Q: I have two sequences and a list of edits. First, the target, a DUF4388 domain-containing protein from Thermogemmatispora: MYTKDFASLLQLLSLSQQSGTLIVLRQGEAWQASLQLQKGRPLSCIIISLVDGRLLMSGAQAVDWLASRGELQWYLTVGEQAGAASLAPTTTAPTGDPGQRSAPSPSPSQGMRPSHLVPRRLLQSPPLSSWSREERLLFALIDGSRTVSEIAHLLRRSPEQIMPLLLSLIQRGAITLEELHQ
The starting binder, a 64-residue miniprotein: DAEYLEDQLEAAKILFRDAYNRLRRRSRSSRGFRGARARRLLAMFRHFMRAFRRELRRLRRRSR

A model of the two together, with the target as the first chain:
């Protein structure tokens, strides 16, 4: 992918609320930039020499430098860090002796509203060859920042239509659902 | 993995389409400088969505 206007590219990524890693380079030049994006916001930007791997530049200075370069080649991988996703929500204090039947009654189903649930990835590189195309596409939209209702809207489906697919991904160990507290 | 990249490109296209439609609705009510900027951004969205379709076709041919 090419752009002559890096500032406008960042604005497009912000407007589309893209999350993931933006790789930026220029043919014939021995550097590569890596920007981490969260809902379109650049959280970090580094520029590395391809000759020796040294850090050339970082932060806002690096973003400004890229904006001055003219035509750039770029690509984006959508997703979130798996380490962050696997850290938080499954670790409750280890109470000694939770019995086999220590599962209390689940909360009433009203607490599982699609507008209050955010899926998160548990796997970075799942075995996609055994998944349906719909499961793969759904997983690609899971970045830890969108509710089930928002993802359904992006797919032009109802939350009820995508819930079976989400449950399939949960059963595969690929995702978990977190409750949104706002 | 070609399937992973295909899925990532399709997801990026879906997100751009949603943002494109939101900006298009807003730009109908804008005039002057802000309208001109919005029209440039819409053109860039269309450009990238076409580029995603080309890359998806290329990946699907190679993965056969």
């Amino acid at each position: 992918m090419y752009t002559k206007d890096f500032a406008s590219l960042l604005q497009l990524l912000s407007l589309s609320q893209q999350s993931g890693t933006l790789i930026v380079l220029r043919q014939g030049e021995a550097w590569q930039a890596s920007l981490q994006l969260q809902k379109g916001r650049p959280l970090s930007c580094i520029i590395i020499s391809l000759v020796d791997g040294r850090l050339l530049m970082s932060g806002a200075q690096a973003v400004d430098w890229l904006a001055s370069r003219g035509e750039l080649q770029w690509y984006l991988t959508v997703g979130e860090q798996a380490g962050a996703a696997s850290l938080a929500p499954t670790t409750t204090a280890p109470t000694g002796d939770p019995g086999q039947r220590s599962a209390p009654s689940p909360s009433p189903s009203q607490g599982m509203r699609p507008s209050h649930l955010v899926p998160r990835r548990l796997l970075q590189s799942p075995p996609l060859s055994s998944w349906s195309r719909e499961e793969r596409l759904l997983f690609a939209l899971i970045d830890g920042s969108r509710t089930v209702s928002e993802i359904a809207h992006l797919l032009r489906r109802s939350p009820e239509q995508i819930m079976p697919l989400l449950l399939s991904l949960i059963q595969r160990g690929a995702i978990t659902l977190e409750e949104l507290h706002q | 993995d070609a399937e992973y990249l295909e899925d990532q490109l399709e997801a990026a296209k879906i997100l751009f389409r949603d943002a494109y439609n939101r900006l298009r609705r807003r730009s109908r009510s804008s005039r002057g400088f802000r309208g001109a900027r919005a029209r440039r951004l819409l053109a860039m969205f269309r450009h990238f969505m076409r580029a995603f379709r080309r890359e998806l076709r290329r990946l699907r041919r190679r993965s056969r």
Where on the target does the binder sit?

A: Two helices of the binder lie across a surface with two characters. One part is greasy: the target's M1, L9, L12, L15 and W74, faced mostly by the binder's second helix through L41, M44, F45, F48 and F52. The other part mixes small or greasy residues (L137, A140, L141, L154) with positive charge (R133, R136, R156), and the first helix covers it. There, the binder's D7 pairs with the target's R136. Every structure described here, and every gain, loss or draw, is a computational estimate, not a measurement.

Q: The first step is L41V. L41 is in the binder's second helix and packs on the target's Q11. Can you tell me whether predicted binding gets worse or better?

A: Far worse, most likely, so the starting design remains the incumbent. The model gives no trustworthy placement for V41, so its contacts are unknown. Valine is shorter than leucine, and lost reach is a plausible reason.

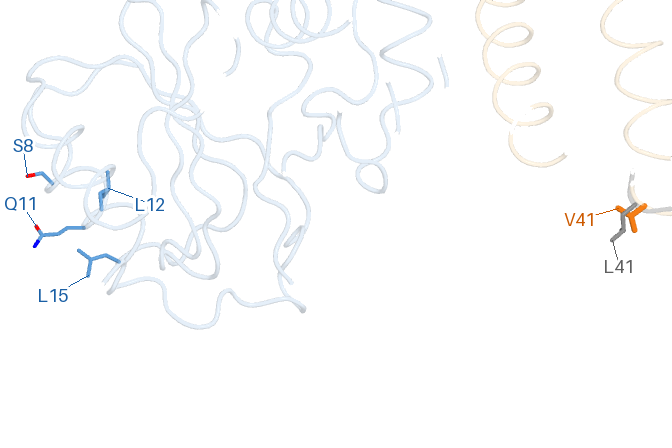
Close-up of L41V, with the old side chain in gray, the new one in orange and the target's S8, Q11, L12 and L15 in blue. Each close-up shows one of several predicted models, with close polar atoms joined by dashes; the text follows the consensus of the predictions, so the two can differ.

Q: Next is R17Y, in the first helix. R17 hydrogen-bonds to the backbone of the target's L154 and packs on the target's R156, despite the like charge there. Characterise the predicted binding outcome.

A: Strongly impaired binding, by prediction; the incumbent stands. Y17 can't be placed with confidence either. Tyrosine removes a positive charge from beside R156, which ought to help, so the loss more likely reflects the missing arginine hydrogen bond.

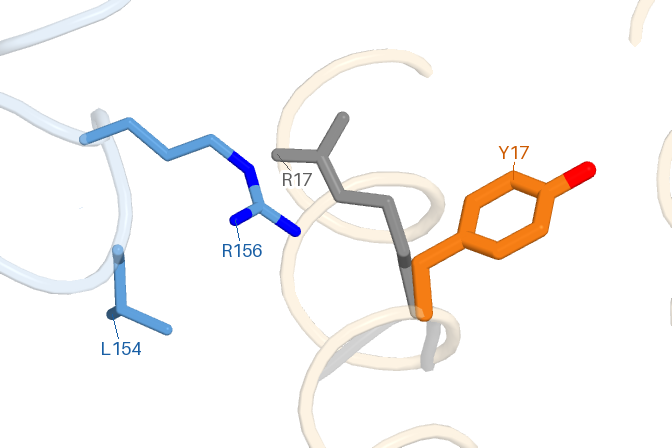
Close-up of R17Y, with the target's L154 and R156 drawn.

Q: Then F52L. F52, late in the second helix, packs on the target's M1 and W74. With this edit, would the binder be expected to hold the target more firmly?

A: No, less firmly, according to the predictions, and F52 stays. The position of L52 is uncertain. Leucine is greasy too, so the likely difference is the flat aromatic ring, which suits a neighbor like W74.

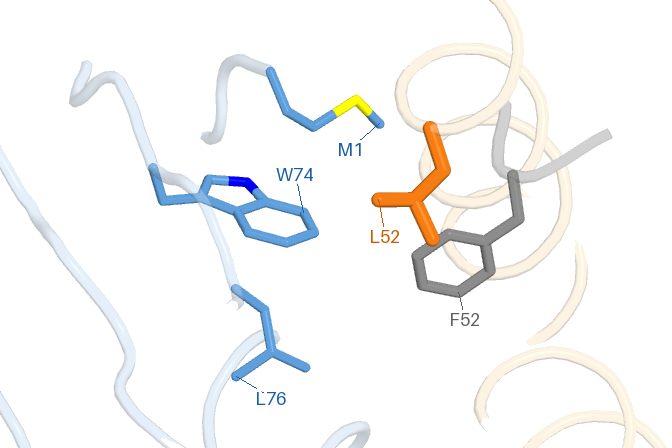
Close-up of F52L, with the target's M1, W74 and L76 drawn.

Q: The next step is a pair, R17E + F45M. R17 has the contacts with L154 and R156 described above, while F45, in the second helix, packs on the target's L12 and L15. Is the pair likely to hurt the interaction?

A: Yes, it likely hurts it, and the incumbent is kept. Neither new side chain has a dependable modelled position. Glutamate's charge should suit R156, so charge alone doesn't explain the result. The loss could come from R17's missing hydrogen bond, from F45's missing ring, or from both; the pair can't say which.

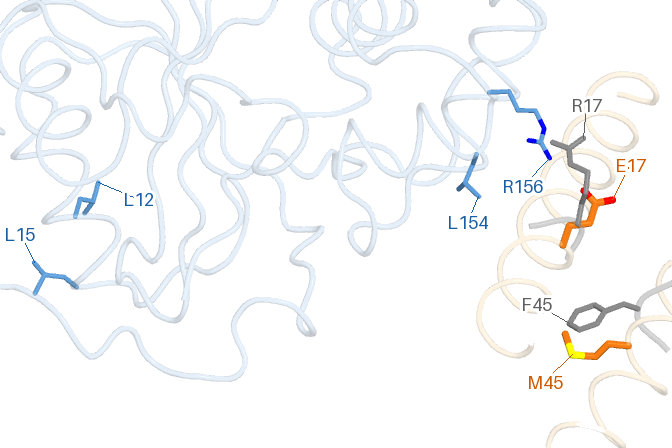
Close-up of R17E + F45M, with the target's L12, L15, L154 and R156 drawn.

Q: Now A19G. A19 is in the first helix and packs on the target's S16. Should I expect this edit to leave binding intact, or change it?

A: Change it, for the better, in the predictions. A19G is carried forward into a new incumbent. G19 makes only slight contact with the target's L15 and S16, while the binder's L41 now also packs on the target's S8. The likely reason is size: with less side chain at 19, the helix may settle more easily against the target.

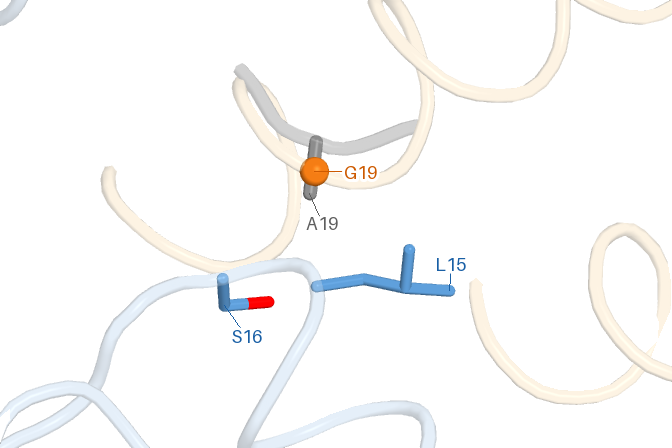
Close-up of A19G, with the target's L15 and S16 drawn.

Q: On that incumbent comes F48Y. F48, in the second helix, packs on the target's M1, Y2, L12 and W74. Rate it as a modification to the binder's binding.

A: Beneficial, most likely, and Y48 joins the incumbent. It still packs on the target's L12 and W74, reaches L9, and adds hydrogen bonds to T3 and to the backbone of Y2. L41's contact with S8 drops out. Tyrosine probably helps because it keeps the ring and adds a polar hydroxyl where the target has polar partners.

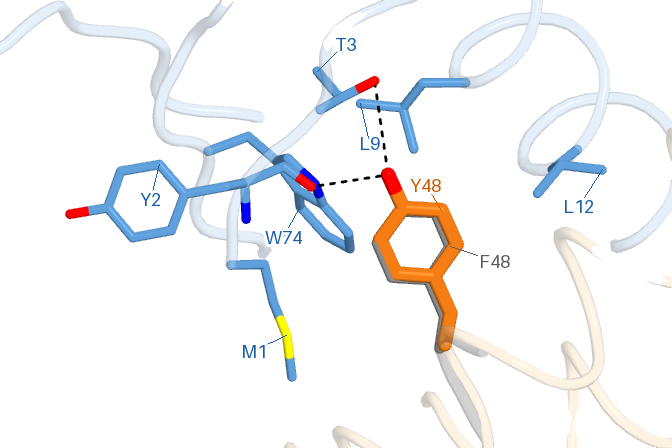
Close-up of F48Y, with the target's M1, Y2, T3, L9, L12 and W74 drawn.

Q: Another pair: A11V + A12S, side by side in the first helix. A11 packs on the target's A140 and L141; A12 makes a backbone hydrogen bond to the target's Q18. Does predicted binding get worse or better?

A: Most likely neither, so both alanines stay. V11 only grazes the target's L76, L137, A140 and L141. S12 packs on Y75 and L76 and hydrogen-bonds to the backbone of L76. Nearby, D7 gains a salt bridge with R133 but loses its packing on R136, and Q8 trades its hydrogen bond to the backbone of V78 for one to Y75. These gains and losses may simply cancel.

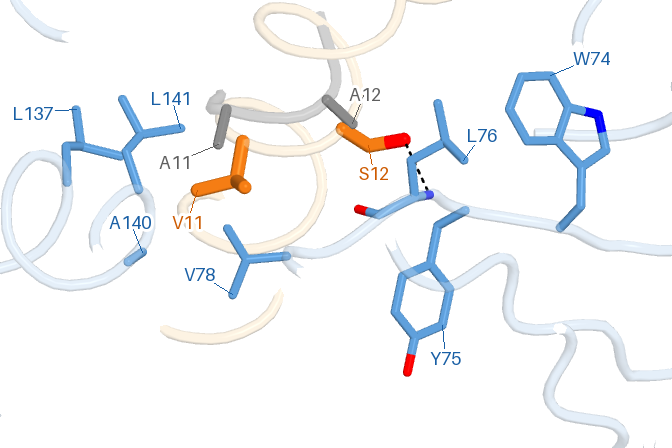
Close-up of A11V + A12S, with the target's W74, Y75, L76, V78, L137, A140 and L141 drawn.

Q: The next step is R26Q + L59V, one edit in each helix. Neither R26 nor L59 has a steady contact with the target. Characterise the predicted outcome.

A: Improved binding, by prediction, and both edits are carried forward. Q26 and V59 don't touch the target steadily either. Elsewhere, the binder's E6 gains a salt bridge with the target's R136, and D18 a hydrogen bond to H153. Nothing in the contacts shows how the edits would bring that about, or which one matters.

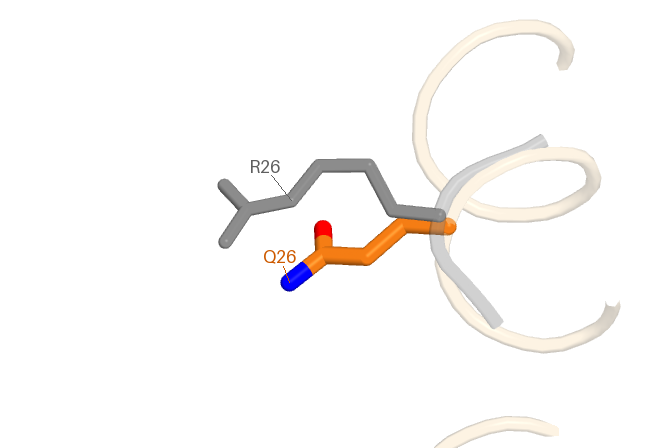
Close-up of R26Q, with no target residue close enough to be drawn.

Q: Then A11L + R17Y. A11 still packs on the target's A140 and L141, and R17 still bonds to the backbone of L154 and packs on R156. Would the binder be expected to hold on more firmly?

A: No, far less firmly, in the predictions, and the incumbent is unchanged. L11 spreads over the target's V78, L137, A140 and L141, yet Y17 keeps only R156. E6 loses its salt bridge with R136 and Y4 its packing on L128, though D7 gains a salt bridge with R133. The missing R17 hydrogen bond is a likely contributor, since R17Y alone also scores far worse; what A11L adds can't be separated.

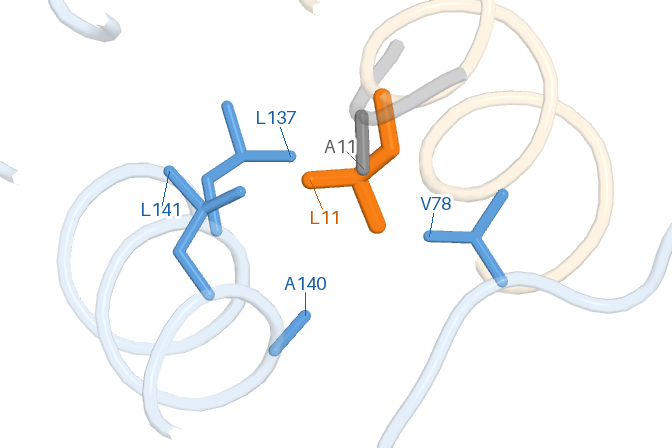
Close-up of A11L, with the target's V78, L137, A140 and L141 drawn.

Q: Next, D7E + R17G. D7 packs on the target's R136 and forms a salt bridge with it; R17's contacts are as before. Is this likely to hurt the interaction?

A: Yes, it likely hurts it, and D7 and R17 both stay. E7 keeps the salt bridge and packing with R136 and adds L137, whereas G17 has no steady contact. E6 also loses its salt bridge with R136, and D18 its bond to H153. Glycine has no side chain to replace arginine's contacts, which may be the main cost, but the pair leaves that unproven.

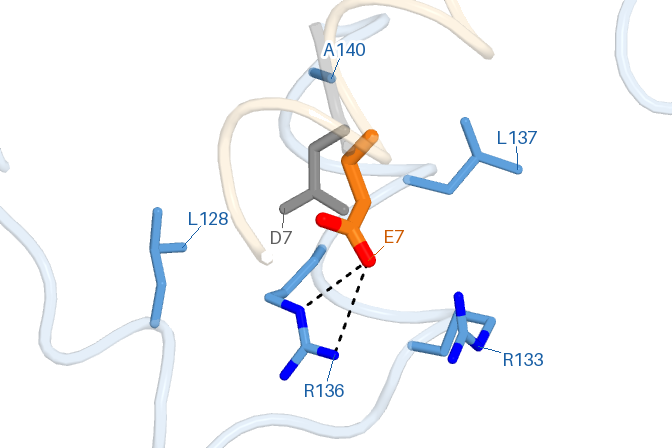
Close-up of D7E, with the target's L128, R133, R136, L137 and A140 drawn.

Q: Now F45I + R60I, both in the second helix. F45 packs on the target's L12 and L15, and R60 sits near the like charge of the target's R133. Should I expect binding to stay intact, or change?

A: Change, for the worse, and by a large predicted margin. The incumbent holds. I45 keeps L12 but loses the target's L15, which the binder's L23 picks up instead. I60 touches nothing steadily, and Y48 loses M1. Removing R60's charge should ease repulsion, so the smaller, ringless side chain at 45 is the likelier culprit, though the two aren't tested apart.

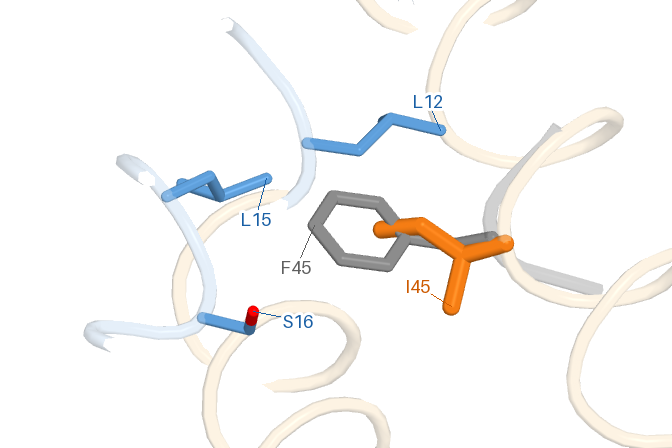
Close-up of F45I, with the target's L12, L15 and S16 drawn.

Q: E55Q is next. E55, in the second helix, just grazes the target's M1. Rate it as a modification.

A: Neutral, most likely, so E55 stays. Q55 grazes M1 in the same way. With so slight a contact, swapping a charged side chain for a neutral one of similar size probably has little to disturb.

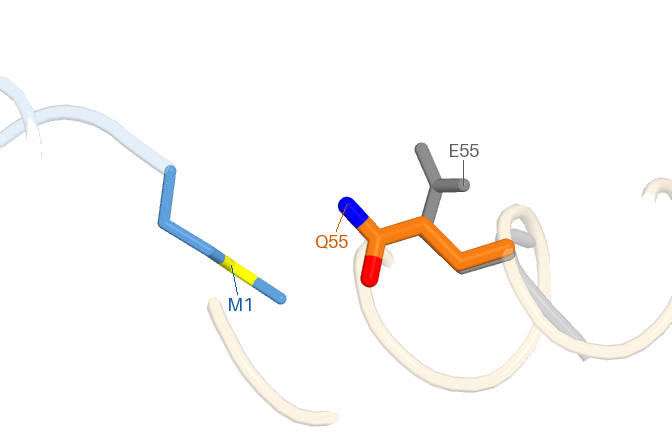
Close-up of E55Q, with the target's M1 drawn.

Q: The next step puts in two tryptophans, G19W + F45W. G19 lightly touches the target's L15 and S16; F45 packs on L12 and L15. Worse or better?

A: Far worse, most likely, and neither is kept. The model can't settle where either tryptophan goes. Tryptophan is much bulkier than glycine, so crowding at 19 is a fair guess, but W45 may share the blame.

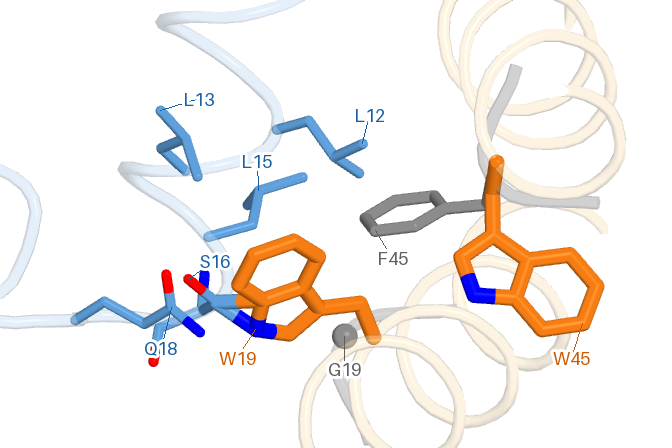
Close-up of G19W + F45W, with the target's L12, L13, L15, S16 and Q18 drawn.

Q: Next, L15R in the first helix. The binder's L15 packs on the target's Q18, L141, R146 and L154. Characterise the predicted outcome.

A: Severely impaired binding, by prediction, so L15 remains. R15 still packs on Q18 and L141 and gains a hydrogen bond to the backbone of A140, but it loses L154 and brings a positive charge close to the target's R146. Repulsion between the two is the likely reason.

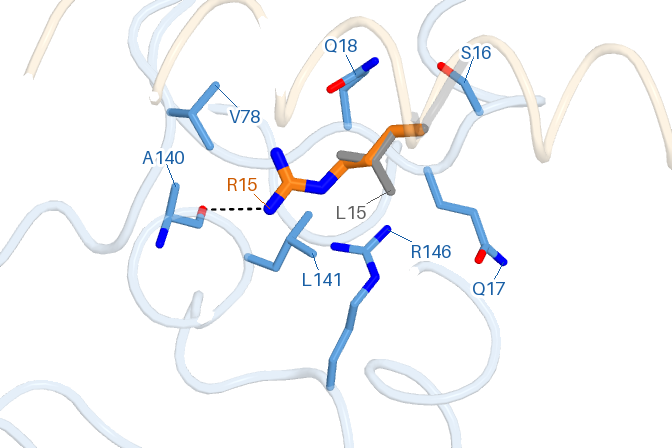
Close-up of L15R, with the target's S16, Q17, Q18, V78, A140, L141 and R146 drawn.

Q: Then D18N + E55G. D18 hydrogen-bonds to the target's H153 and packs on L154; E55 grazes M1. Would the binder hold on more firmly?

A: No, about as firmly as before, by prediction, and the incumbent is unchanged. N18 keeps L154 but loses H153, G55 touches nothing steadily, and Y48 loses L9. Those losses would suggest some harm, so the contacts don't explain the draw.

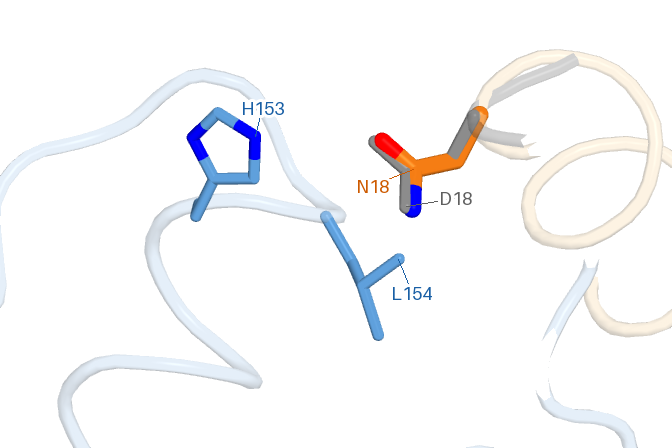
Close-up of D18N, with the target's H153 and L154 drawn.

Q: Now G19V + M44V. G19 has its light touch on the target's L15 and S16, and M44, in the second helix, packs on S8 and L12. Is this likely to hurt the interaction?

A: Yes, and badly, in the predictions; G19 and M44 stay. Neither valine has a reliable modelled position. Valine is larger than glycine and shorter than methionine, so crowding at 19, lost reach at 44, or both could be responsible.

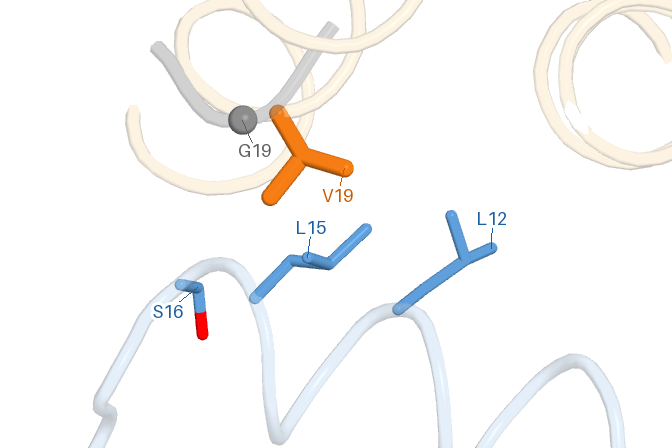
Close-up of G19V, with the target's L12, L15 and S16 drawn.

Q: Back to position 15 with L15F. L15 still packs on the target's Q18, L141, R146 and L154. Intact, or changed?

A: Intact, most likely, so the leucine is kept. F15 holds all four contacts, adds V78, and makes a backbone hydrogen bond to S16. In exchange, A12 loses its backbone hydrogen bond to Q18, F16 its packing on W74, and Q8 its packing on V78. The larger greasy side chain seems to gain about as much as it costs.

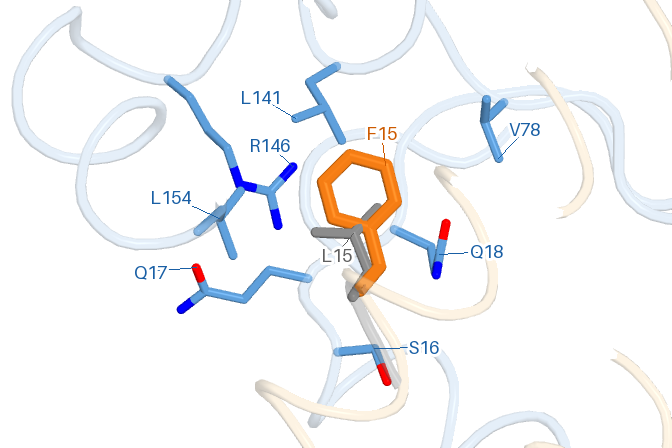
Close-up of L15F, with the target's S16, Q17, Q18, V78, L141, R146 and L154 drawn.

Q: And L15G + R40K? L15's contacts are the same four, and R40, in the second helix, has no steady contact. Rate the pair.

A: Beneficial, most likely, and both edits are carried forward. G15 gives up the side-chain packing but makes a backbone hydrogen bond to the target's S16. K40 forms a salt bridge with the target's D5, and R37 gains a hydrogen bond to S8. The new pairing of opposite charges probably helps, though the two edits aren't separated.

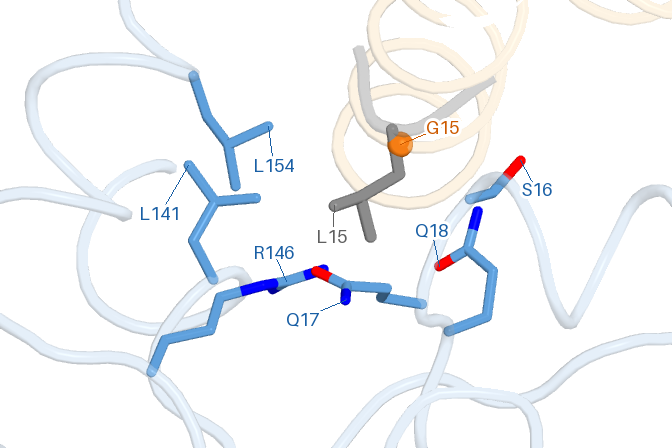
Close-up of L15G, with the target's S16, Q17, Q18, L141, R146 and L154 drawn.

Q: So which design comes out on top?

A: The incumbent after that step, carrying A19G, F48Y, R26Q, L59V, L15G and R40K. It is predicted to bind far better than the start; whether it really binds is unknown. Its sequence: DAEYLEDQLEAAKIGFRDGYNRLRRQSRSSRGFRGARARKLLAMFRHYMRAFRRELRRVRRRSR

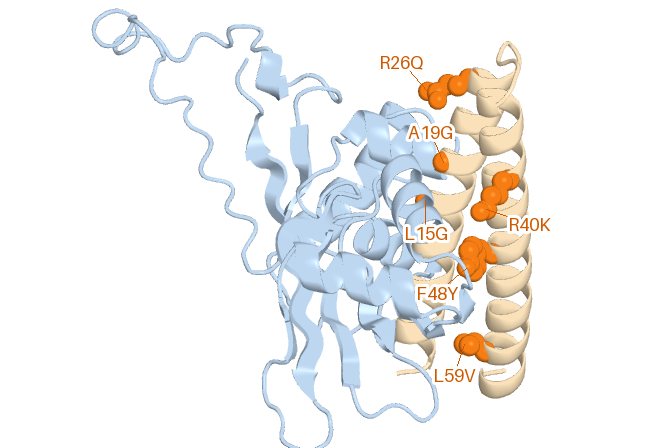
The whole final complex, with the target in pale blue, the binder in pale orange and the side chains that differ from the start as orange spheres.

Q: What does this target want from a binder, then?

A: On the greasy part, the predictions favor long or aromatic side chains from the second helix: leucine at 41, phenylalanine at 52, and tyrosine at 48, where a ring and a hydroxyl both find partners. Phenylalanine at 45 and methionine at 44 look worth keeping, but their replacements are only tried alongside other edits.

On the charged part, they favor acids at 6 and 7 facing the target's R133 and R136, and arginine at 17. Every step that replaces R17 is predicted to be worse, including the one that changes it alone. Lysine at 40 is a promising partner for D5, with its share of the gain unproven.

Where the first helix passes the target's L15 and S16, glycine at 19 is favored over alanine; valine and tryptophan there appear only in losing pairs. Position 15 tolerates leucine or phenylalanine, and glycine appears in a winning pair, but a positive charge near R146 is best avoided. Position 55, at the edge, seems to matter little.